The target is a THUMP domain-containing protein from Nitrososphaerota, possibly a single domain of it.

Target sequence: MNSGRKEKDLSKKLISLDLDEGIRIEHQSQPKKLFINRNACGNFVAQLIDKEKNQNSEINNIQYFSSDVEVLEYVKSRFNKNFSISLY

Starting minibinder sequence: MSKYEKIYQEFIEELKKRGFKVYVLEDGEPFKFPEEKNEVYIMMHRKDGELVSITIDASDEVMDKVKKIRKRFVRKLRQ

Predicted complex (target, then binder):
Amino acid sequence: MNSGRKEKDLSKKLISLDLDEGIRIEHQSQPKKLFINRNACGNFVAQLIDKEKNQNSEINNIQYFSSDVEVLEYVKSRFNKNFSISLY
Amino acid sequence: MSKYEKIYQEFIEELKKRGFKVYVLEDGEPFKFPEEKNEVYIMMHRKDGELVSITIDASDEVMDKVKKIRKRFVRKLRQ
């Protein structure tokens, strides 16, 4: 189980995330993805897509965070196992 | 159209020229996971009508390629 190492890796990527960068976090076994973009004010815009909720309610899955710590807590609340990280 | 939006439109056209199936979404449109390796989903995030960020989803291999291509287009903003 590598969750602690994945959390450190995510924290480093969030701290270094620039205006034109984003992160995709994929759940390993559930149809769930989280996308994190850094806006011009330095805030994080997070969009959670969870296909177990396959209704057209995805607009309510957008959240704003002011710090990488808040984003990390949000990820931990949604992804309690291994997840993969892709930069874009 | 803003300079940022023009750059991202050029980026989208480059992806299409390279043979990717590009789907461009706006707020409120249904979200669908990529099913084929050549699919690229681009979600436009706007505030007060202005493009402020994009989200990109694709297969892992395509994500790496798209990131490199996007960086070339974004670099044009800094010239």
């Amino acid at each position: 189980m590598n969750s602690g190492r994945k959390e450190k890796d995510l924290s480093k990527k969030l701290i270094s995330l620039d205006l034109d960068e984003g992160i995709r976090i994929e759940h390993q076994s559930q149809p769930k993805k989280l996308f994190i973009n850094r806006n011009a004010c330095g805030n994080f815009v997070a969009q959670l897509i969870d296909k177990e909720k396959n209704q057209n309610s995805e607009i309510n899955n957008i959240q704003y965070f002011s710090s990488d710590v808040e984003v990390l807590e949000y990820v931990k609340s949604r992804f309690n196992k291994n997840f993969s990280i892709s930069l874009y | 159209m803003s300079k940022y939006e023009k750059i991202y439109q050029e980026f989208i056209e480059e992806l299409k020229k390279r043979g990717f199936k590009v789907y461009v979404l706006e707020d409120g449109e249904p979200f669908k996971f990529p099913e084929e390796k050549n699919e690229v989903y681009i979600m436009m995030h706007r505030k007060d009508g202005e493009l402020v960020s994009i989200t990109i989803d694709a297969s892992d291999e395509v994500m790496d390629k798209v990131k490199k291509i996007r960086k070339r287009f974004v670099r044009k903003l800094r010239q």

All structures and binding outcomes here come from computed predictions of the interface, and none is measured.

The first variant is P30F, at a binder loop proline that only grazes the target's Asn56. With P30F installed, the binder is predicted to be equivalent to the starting design, which remains the running best. Phe30 finds no lasting partner, so the added ring seems to have nothing to bury itself against.

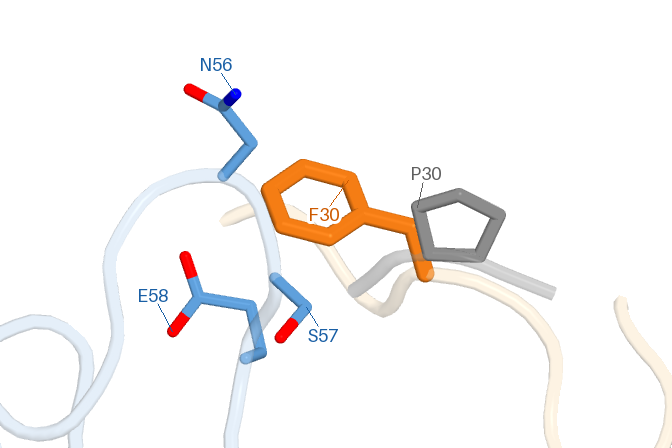
P30F near target Asn56, Ser57 and Glu58, with the old side chain gray, the new one orange and target residues blue. Only one of the repeated predictions is pictured each time, with dashes for its possible hydrogen bonds; the discussion ignores those that don't recur across predictions.

S53T changes a serine in the binder's third strand that brushes target Asn37. This variant is predicted to bind more avidly, and it becomes the running best. Thr53 rests against target Asn37, Asn39 and Val45, while binder His45 gains packing and a hydrogen bond with target Gln47. Threonine's extra methyl probably fills a little space, and its branched shape suits a strand.

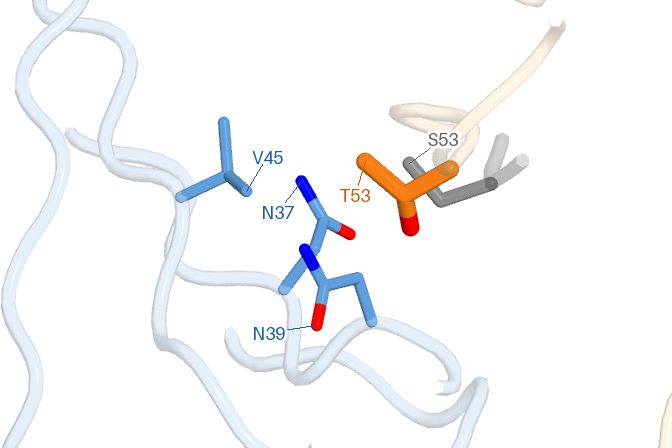
S53T with target Asn37, Asn39 and Val45.

D27E and I54V come together. Binder Asp27, in a loop, lightly touches target Ile62, and Ile54, in the third strand, skims target Asn37 and Tyr88. Following these edits, the target is expected to be bound worse than by the running best, so both are dropped. Yet Glu27 packs on Ile62, Val54 makes a backbone hydrogen bond to Asn37, and binder Met43 reaches target Asn60. These gains do not explain the decline.

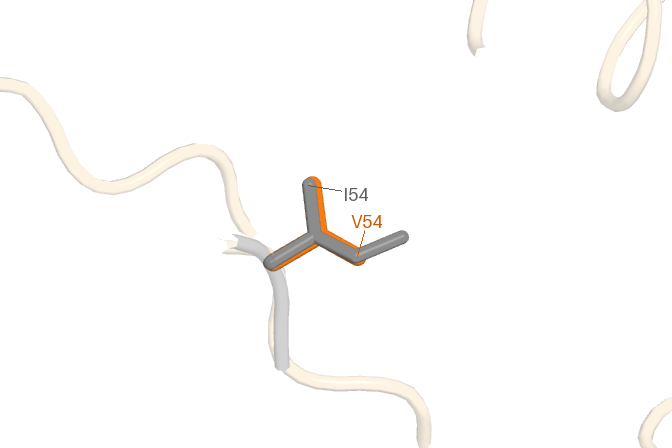
I54V, with no target residue close enough to be drawn.

F31W is paired with R70K. The binder's loop residue Phe31 lies against target Phe35 and Ile49. Arg70, in its second helix, packs on target Tyr88 and hydrogen-bonds to the backbones of Asp20 and Tyr88. Modelled in complex with the target, this variant is seemingly a stronger binder, and both edits join the running best.

Trp31 keeps Ile49 and adds a backbone hydrogen bond to target Lys51. Lys70 retains the Tyr88 packing and the bond to Asp20, while binder Arg78 forms a salt bridge with Asp20, as in the starting design. The larger ring may seat the loop better, but neither edit can take the credit alone.

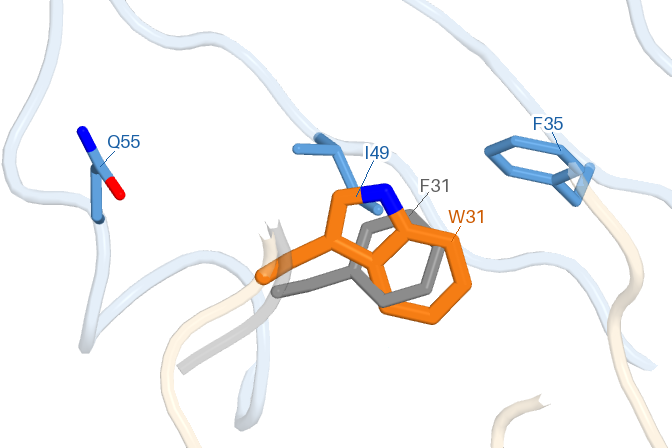
F31W with target Phe35, Ile49 and Gln55.

Next come A58E and R78V. Binder Ala58, in the loop after the third strand, makes a backbone hydrogen bond to target Arg24. Arg78, at the end of the second helix, bridges to target Asp20, packs on Leu19 and bonds to its backbone. Judged against the running best, the pair confers greatly diminished predicted binding and is discarded.

Glu58 keeps the backbone bond, but Val78 has no stable contact. Binder Tyr8 and Thr53 pick up Asp20, while Trp31 loses its bond to target Lys51 and Met63 leaves target Tyr88. Removing the salt bridge is a plausible cost, though crowding at position 58 could also contribute.

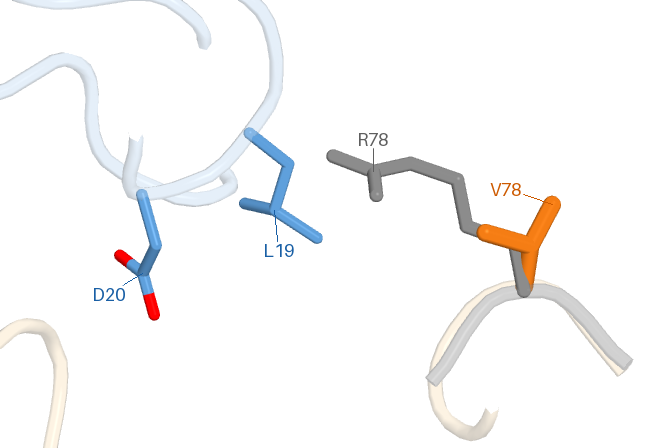
R78V with target Leu19 and Asp20.

D27Y and A58L enlarge two binder loop residues, the aspartate that brushes target Ile62 and the alanine whose backbone holds target Arg24. With both installed, the binder is predicted to be far inferior, and neither is kept. Tyr27 packs on target Ile59 and Ile62, and Leu58 preserves the backbone bond. However, binder Met63 comes off Arg24 and Lys70 comes off target Tyr88. Bulk at position 58 may displace the helix that follows, although Tyr27 cannot be cleared of blame.

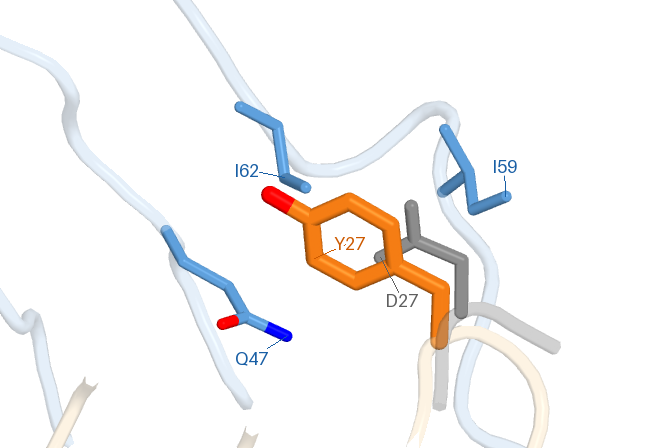
D27Y with target Gln47, Ile59 and Ile62.

A58H alters the same alanine beside target Arg24, this time with M63Q. Binder Met63, in the second helix, lies against Arg24 and target Tyr88. This variant is expected to bind much less avidly than the running best and is set aside.

His58 still bonds to Arg24 through its backbone. Gln63 trades the methionine's partners for packing and a hydrogen bond at target Leu87, and the distant bond from binder Trp31 to target Lys51 disappears. A polar amide may be a poor substitute for a greasy side chain here. Three different replacements of Ala58 have also accompanied large predicted losses, which suggests it should stay small, though each had a companion edit.

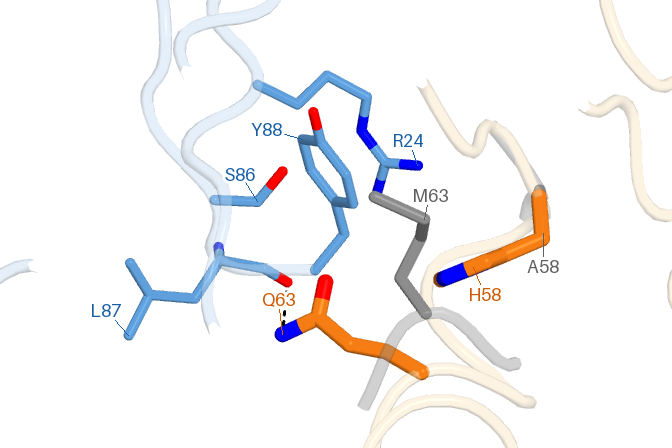
M63Q and A58H with target Arg24, Ser86, Leu87 and Tyr88.

Y8H and K67V alter one residue in each binder helix. Tyr8, in the first, just reaches target Asp20, and Lys67, in the second, lies along target Leu87 and Tyr88. Following these edits, the target is expected to be bound far worse, so the running best stands. His8 has no persistent contact, Val67 reaches only Tyr88, and binder Arg78 loses its Leu19 packing and Asp20 salt bridge. Valine may be too short and is a poor helix former, or Tyr8 may help hold the helices in position.

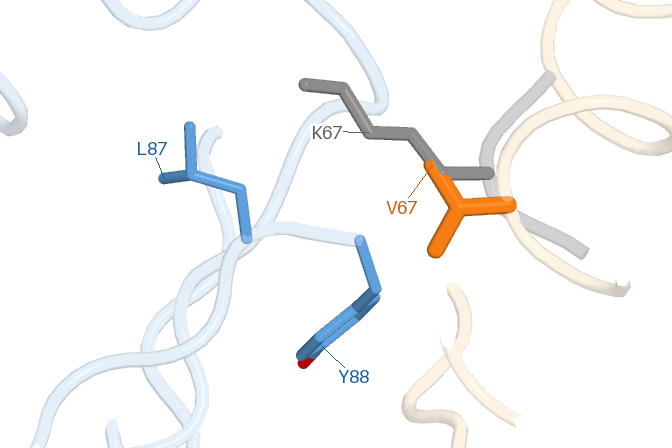
K67V with target Leu87 and Tyr88.

Y4I is combined with K67W. Binder Tyr4, in the first helix, packs against and hydrogen-bonds to target Asp20, while Lys67 covers target Leu87 and Tyr88. In the modelled complex this variant is seemingly no different as a binder, and it is not adopted. Ile4 lets go of the target, but Trp67 keeps both of the lysine's partners and binder Met63 adds target Ser86. Position 67 may need reach more than charge, and the Tyr4 contact looks dispensable, unless the two effects cancel.

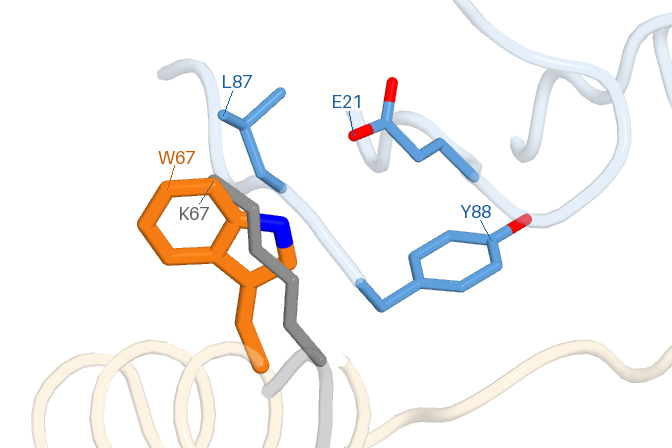
K67W with target Glu21, Leu87 and Tyr88.

K47W and K67H replace two binder lysines, one in the second strand that grazes target Tyr64 and the one on target Leu87 and Tyr88. Judged against the running best, they confer no appreciable change in predicted binding and are left behind. Trp47 makes no sustained contact. His67 packs on both Leu87 and Tyr88, again suggesting that an uncharged ring can stand in for the lysine's hydrocarbon stem.

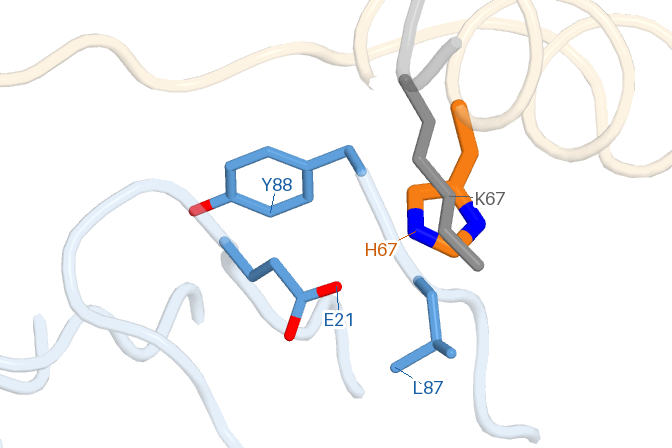
K67H with target Glu21, Leu87 and Tyr88.

K70E and R78K both fall in the binder's second helix. Lys70 packs on target Tyr88 and bonds to the backbone of Asp20, and Arg78 engages target Leu19 and the Asp20 carboxylate. With these edits installed, the binder is predicted to be far inferior, and they are rejected. No reliable bound arrangement emerges, so new contacts cannot be read. Glutamate would plausibly be repelled near target Asp18, Asp20 and Glu21, and lysine offers fewer hydrogen bonds than arginine, but their shares are unknown.

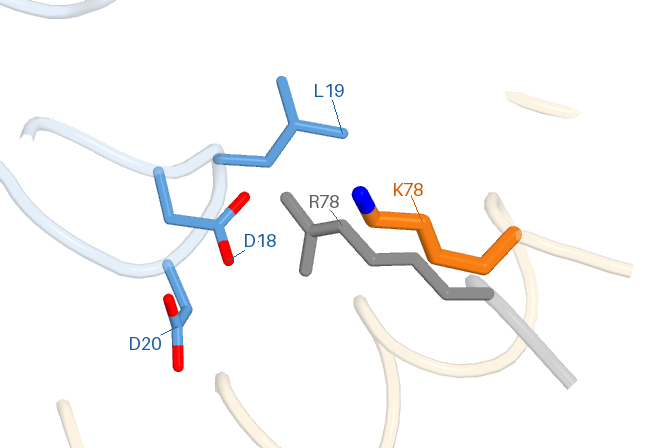
R78K with target Asp18, Leu19 and Asp20.

E29D arrives with T55K. Binder Glu29 is a loop residue with no regular partner on the target. Thr55, in the third strand, packs on target Phe35 and hydrogen-bonds to Asn37. The variant is predicted to bind more avidly than the running best, and both edits are carried forward.

Asp29 likewise stays off the target. Lys55 packs on Phe35 and Gln47 and hydrogen-bonds to Gln47, while binder Met63 gains target Ser86 and Tyr4 releases target Asp20. Lysine seems well suited here, with a stem to lay on the aromatic ring and an amine to meet the amide, although an indirect effect of Asp29 is not excluded.

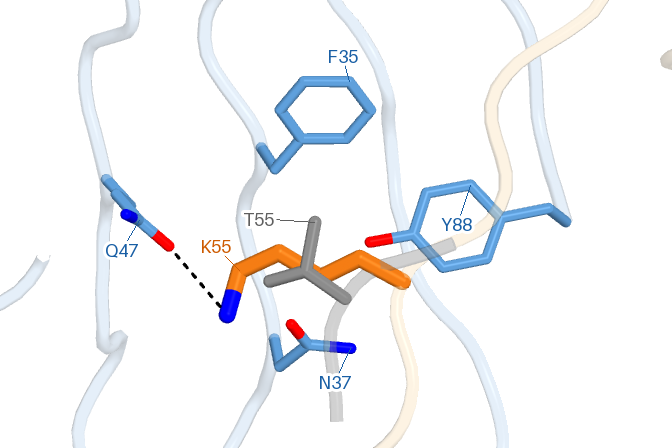
T55K with target Phe35, Asn37, Gln47 and Tyr88.

Y4R is tested with the reversion W31F. Binder Tyr4 now only brushes target Asp20, while Trp31 packs on target Phe35 and Ile49 and bonds through its backbone to Lys51. Following these edits, the target is expected to be bound about as well, so the running best is unchanged. Arg4 forms a salt bridge with Asp20, and Phe31 packs on target Gln47 and Ile49 while keeping the Lys51 bond. That bond evidently does not require tryptophan. Either ring may serve, or the new salt bridge may offset a loss at position 31.

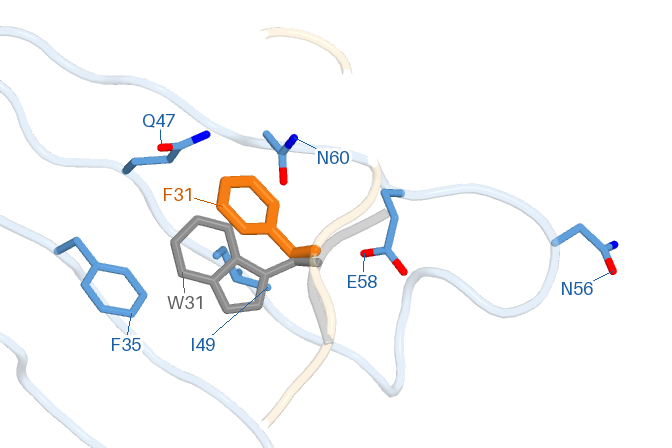
W31F with target Phe35, Gln47, Ile49, Asn56, Glu58 and Asn60.

K55I alone replaces the binder lysine that lies on target Phe35 and hydrogen-bonds to Gln47. Modelled with the target, the variant is seemingly a weaker binder, and Lys55 stays. Ile55 still packs on both residues but cannot make the hydrogen bond, and binder Met63 slips off target Ser86. This single edit suggests that packing is not enough and that the lysine's polar tip matters.

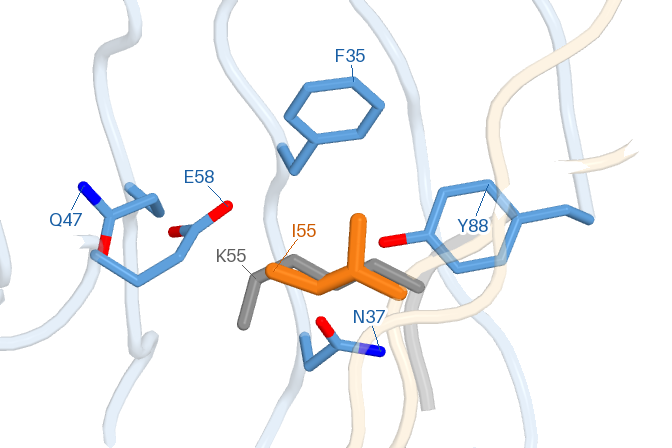
K55I with target Phe35, Asn37, Gln47, Glu58 and Tyr88.

P34V changes a binder loop proline that makes only glancing contact with target Lys33. Judged against the running best, it confers diminished predicted binding and is not retained. Val34 does not settle on the target, and binder Trp31 loses its backbone bond to target Lys51. The rigid proline probably shapes the loop that presents Trp31 and Phe33.

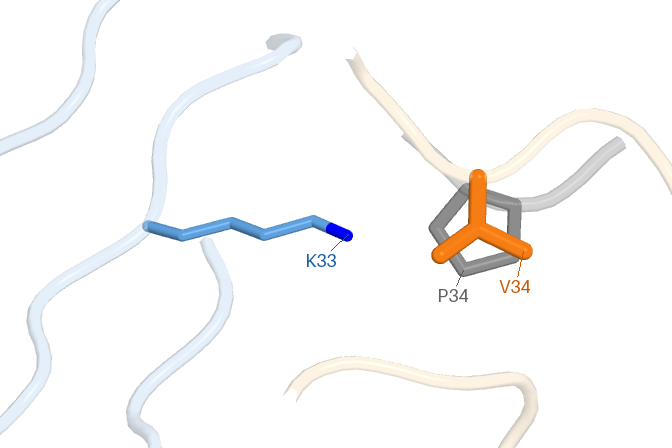
P34V with target Lys33.

F33Y and M63K alter two well-packed binder residues. Phe33, in the loop, nestles among target Pro31, Lys33, Ile49 and Lys51, and Met63 lies on target Arg24, Ser86 and Tyr88. With both installed, the binder is predicted to be far inferior, and both are dropped. The model gives no dependable placement on the target. Lys63 would put a positive charge beside Arg24, and the Tyr33 hydroxyl may not fit its niche, so either could be responsible.

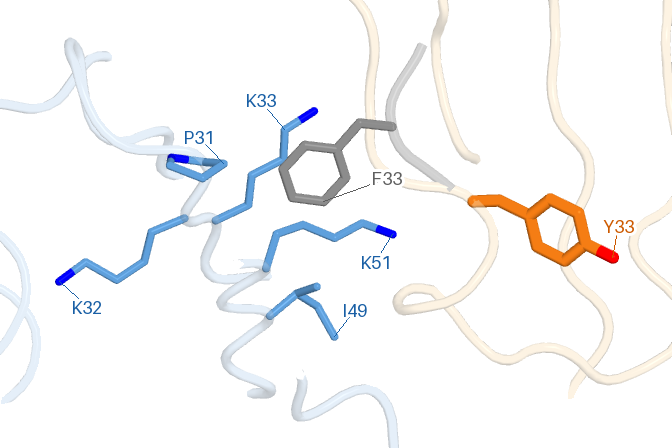
F33Y laid onto the earlier design's pose, with target Pro31, Lys32, Lys33, Ile49 and Lys51.

Y8R is paired with K67H, replacing the binder tyrosine that skims target Asp20 and the lysine on target Leu87 and Tyr88. This variant is expected to bind much less avidly than the running best and is not kept. It too lacks a trustworthy pose. His67 was tolerated in an earlier combination, so suspicion falls on Arg8. Both replacements of Tyr8 accompany large predicted losses, hinting at a structural role that its faint target contact does not reveal.

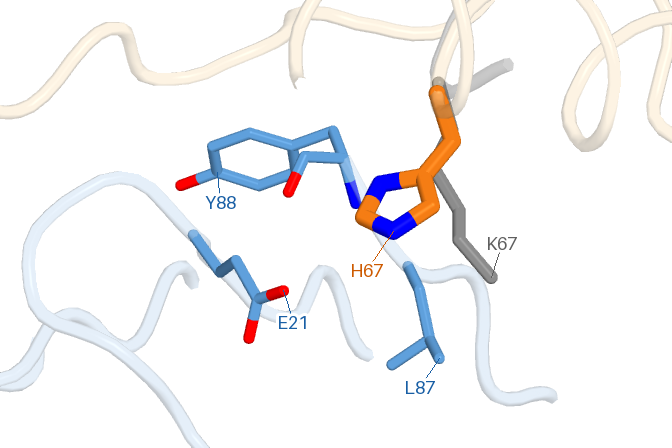
K67H laid onto the earlier design's pose, with target Glu21, Leu87 and Tyr88.

The best design overall carries E29D, F31W, S53T, T55K and R70K. It is predicted to bind far better than the starting design, with a confidently modelled interface.

Final sequence: MSKYEKIYQEFIEELKKRGFKVYVLEDGDPWKFPEEKNEVYIMMHRKDGELVTIKIDASDEVMDKVKKIKKRFVRKLRQ

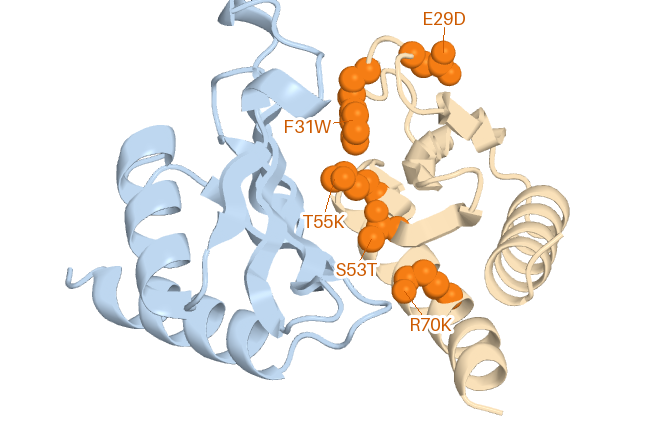
The whole final complex, with the target pale blue, the binder pale orange and side chains that differ from the start as orange spheres.

Against the target's strands, the predictions favor aromatic rings at binder positions 31 and 33, covering target Phe35, Ile49 and the stems of Lys33 and Lys51, with binder Pro34 supporting the loop. Binder position 55 does best with a long side chain whose polar tip reaches target Gln47. Threonine is preferred to serine at position 53, although its contacts are not prominent in the final model.

Around target Arg24, the favored binder keeps Asp57 and Asp60 as salt-bridge partners, with Asp57 also pairing with target Lys33, and keeps a small Ala58 making its backbone bond. The two aspartates are never edited, so only the modelled contacts support them. Target Tyr88 gathers binder Ile56, Met63, Lys67 and Lys70, and position 67 appears to accept either a long stem or a ring. The target's acidic loop favors positive partners, with binder Lys70 at the Asp20 backbone and Arg78 bridging to Asp18 and Asp20, while Val74 packs between them.

The single edits argue against isoleucine at binder position 55 and against replacing Pro34. Less certainly, because these come only in pairs, the predictions disfavor enlarging Ala58, making Met63 polar, shortening Lys67 to valine, placing an acid at position 70, and replacing Tyr8, Phe33 or Arg78. Large rings at the peripheral binder positions 30 and 47 bring no predicted benefit.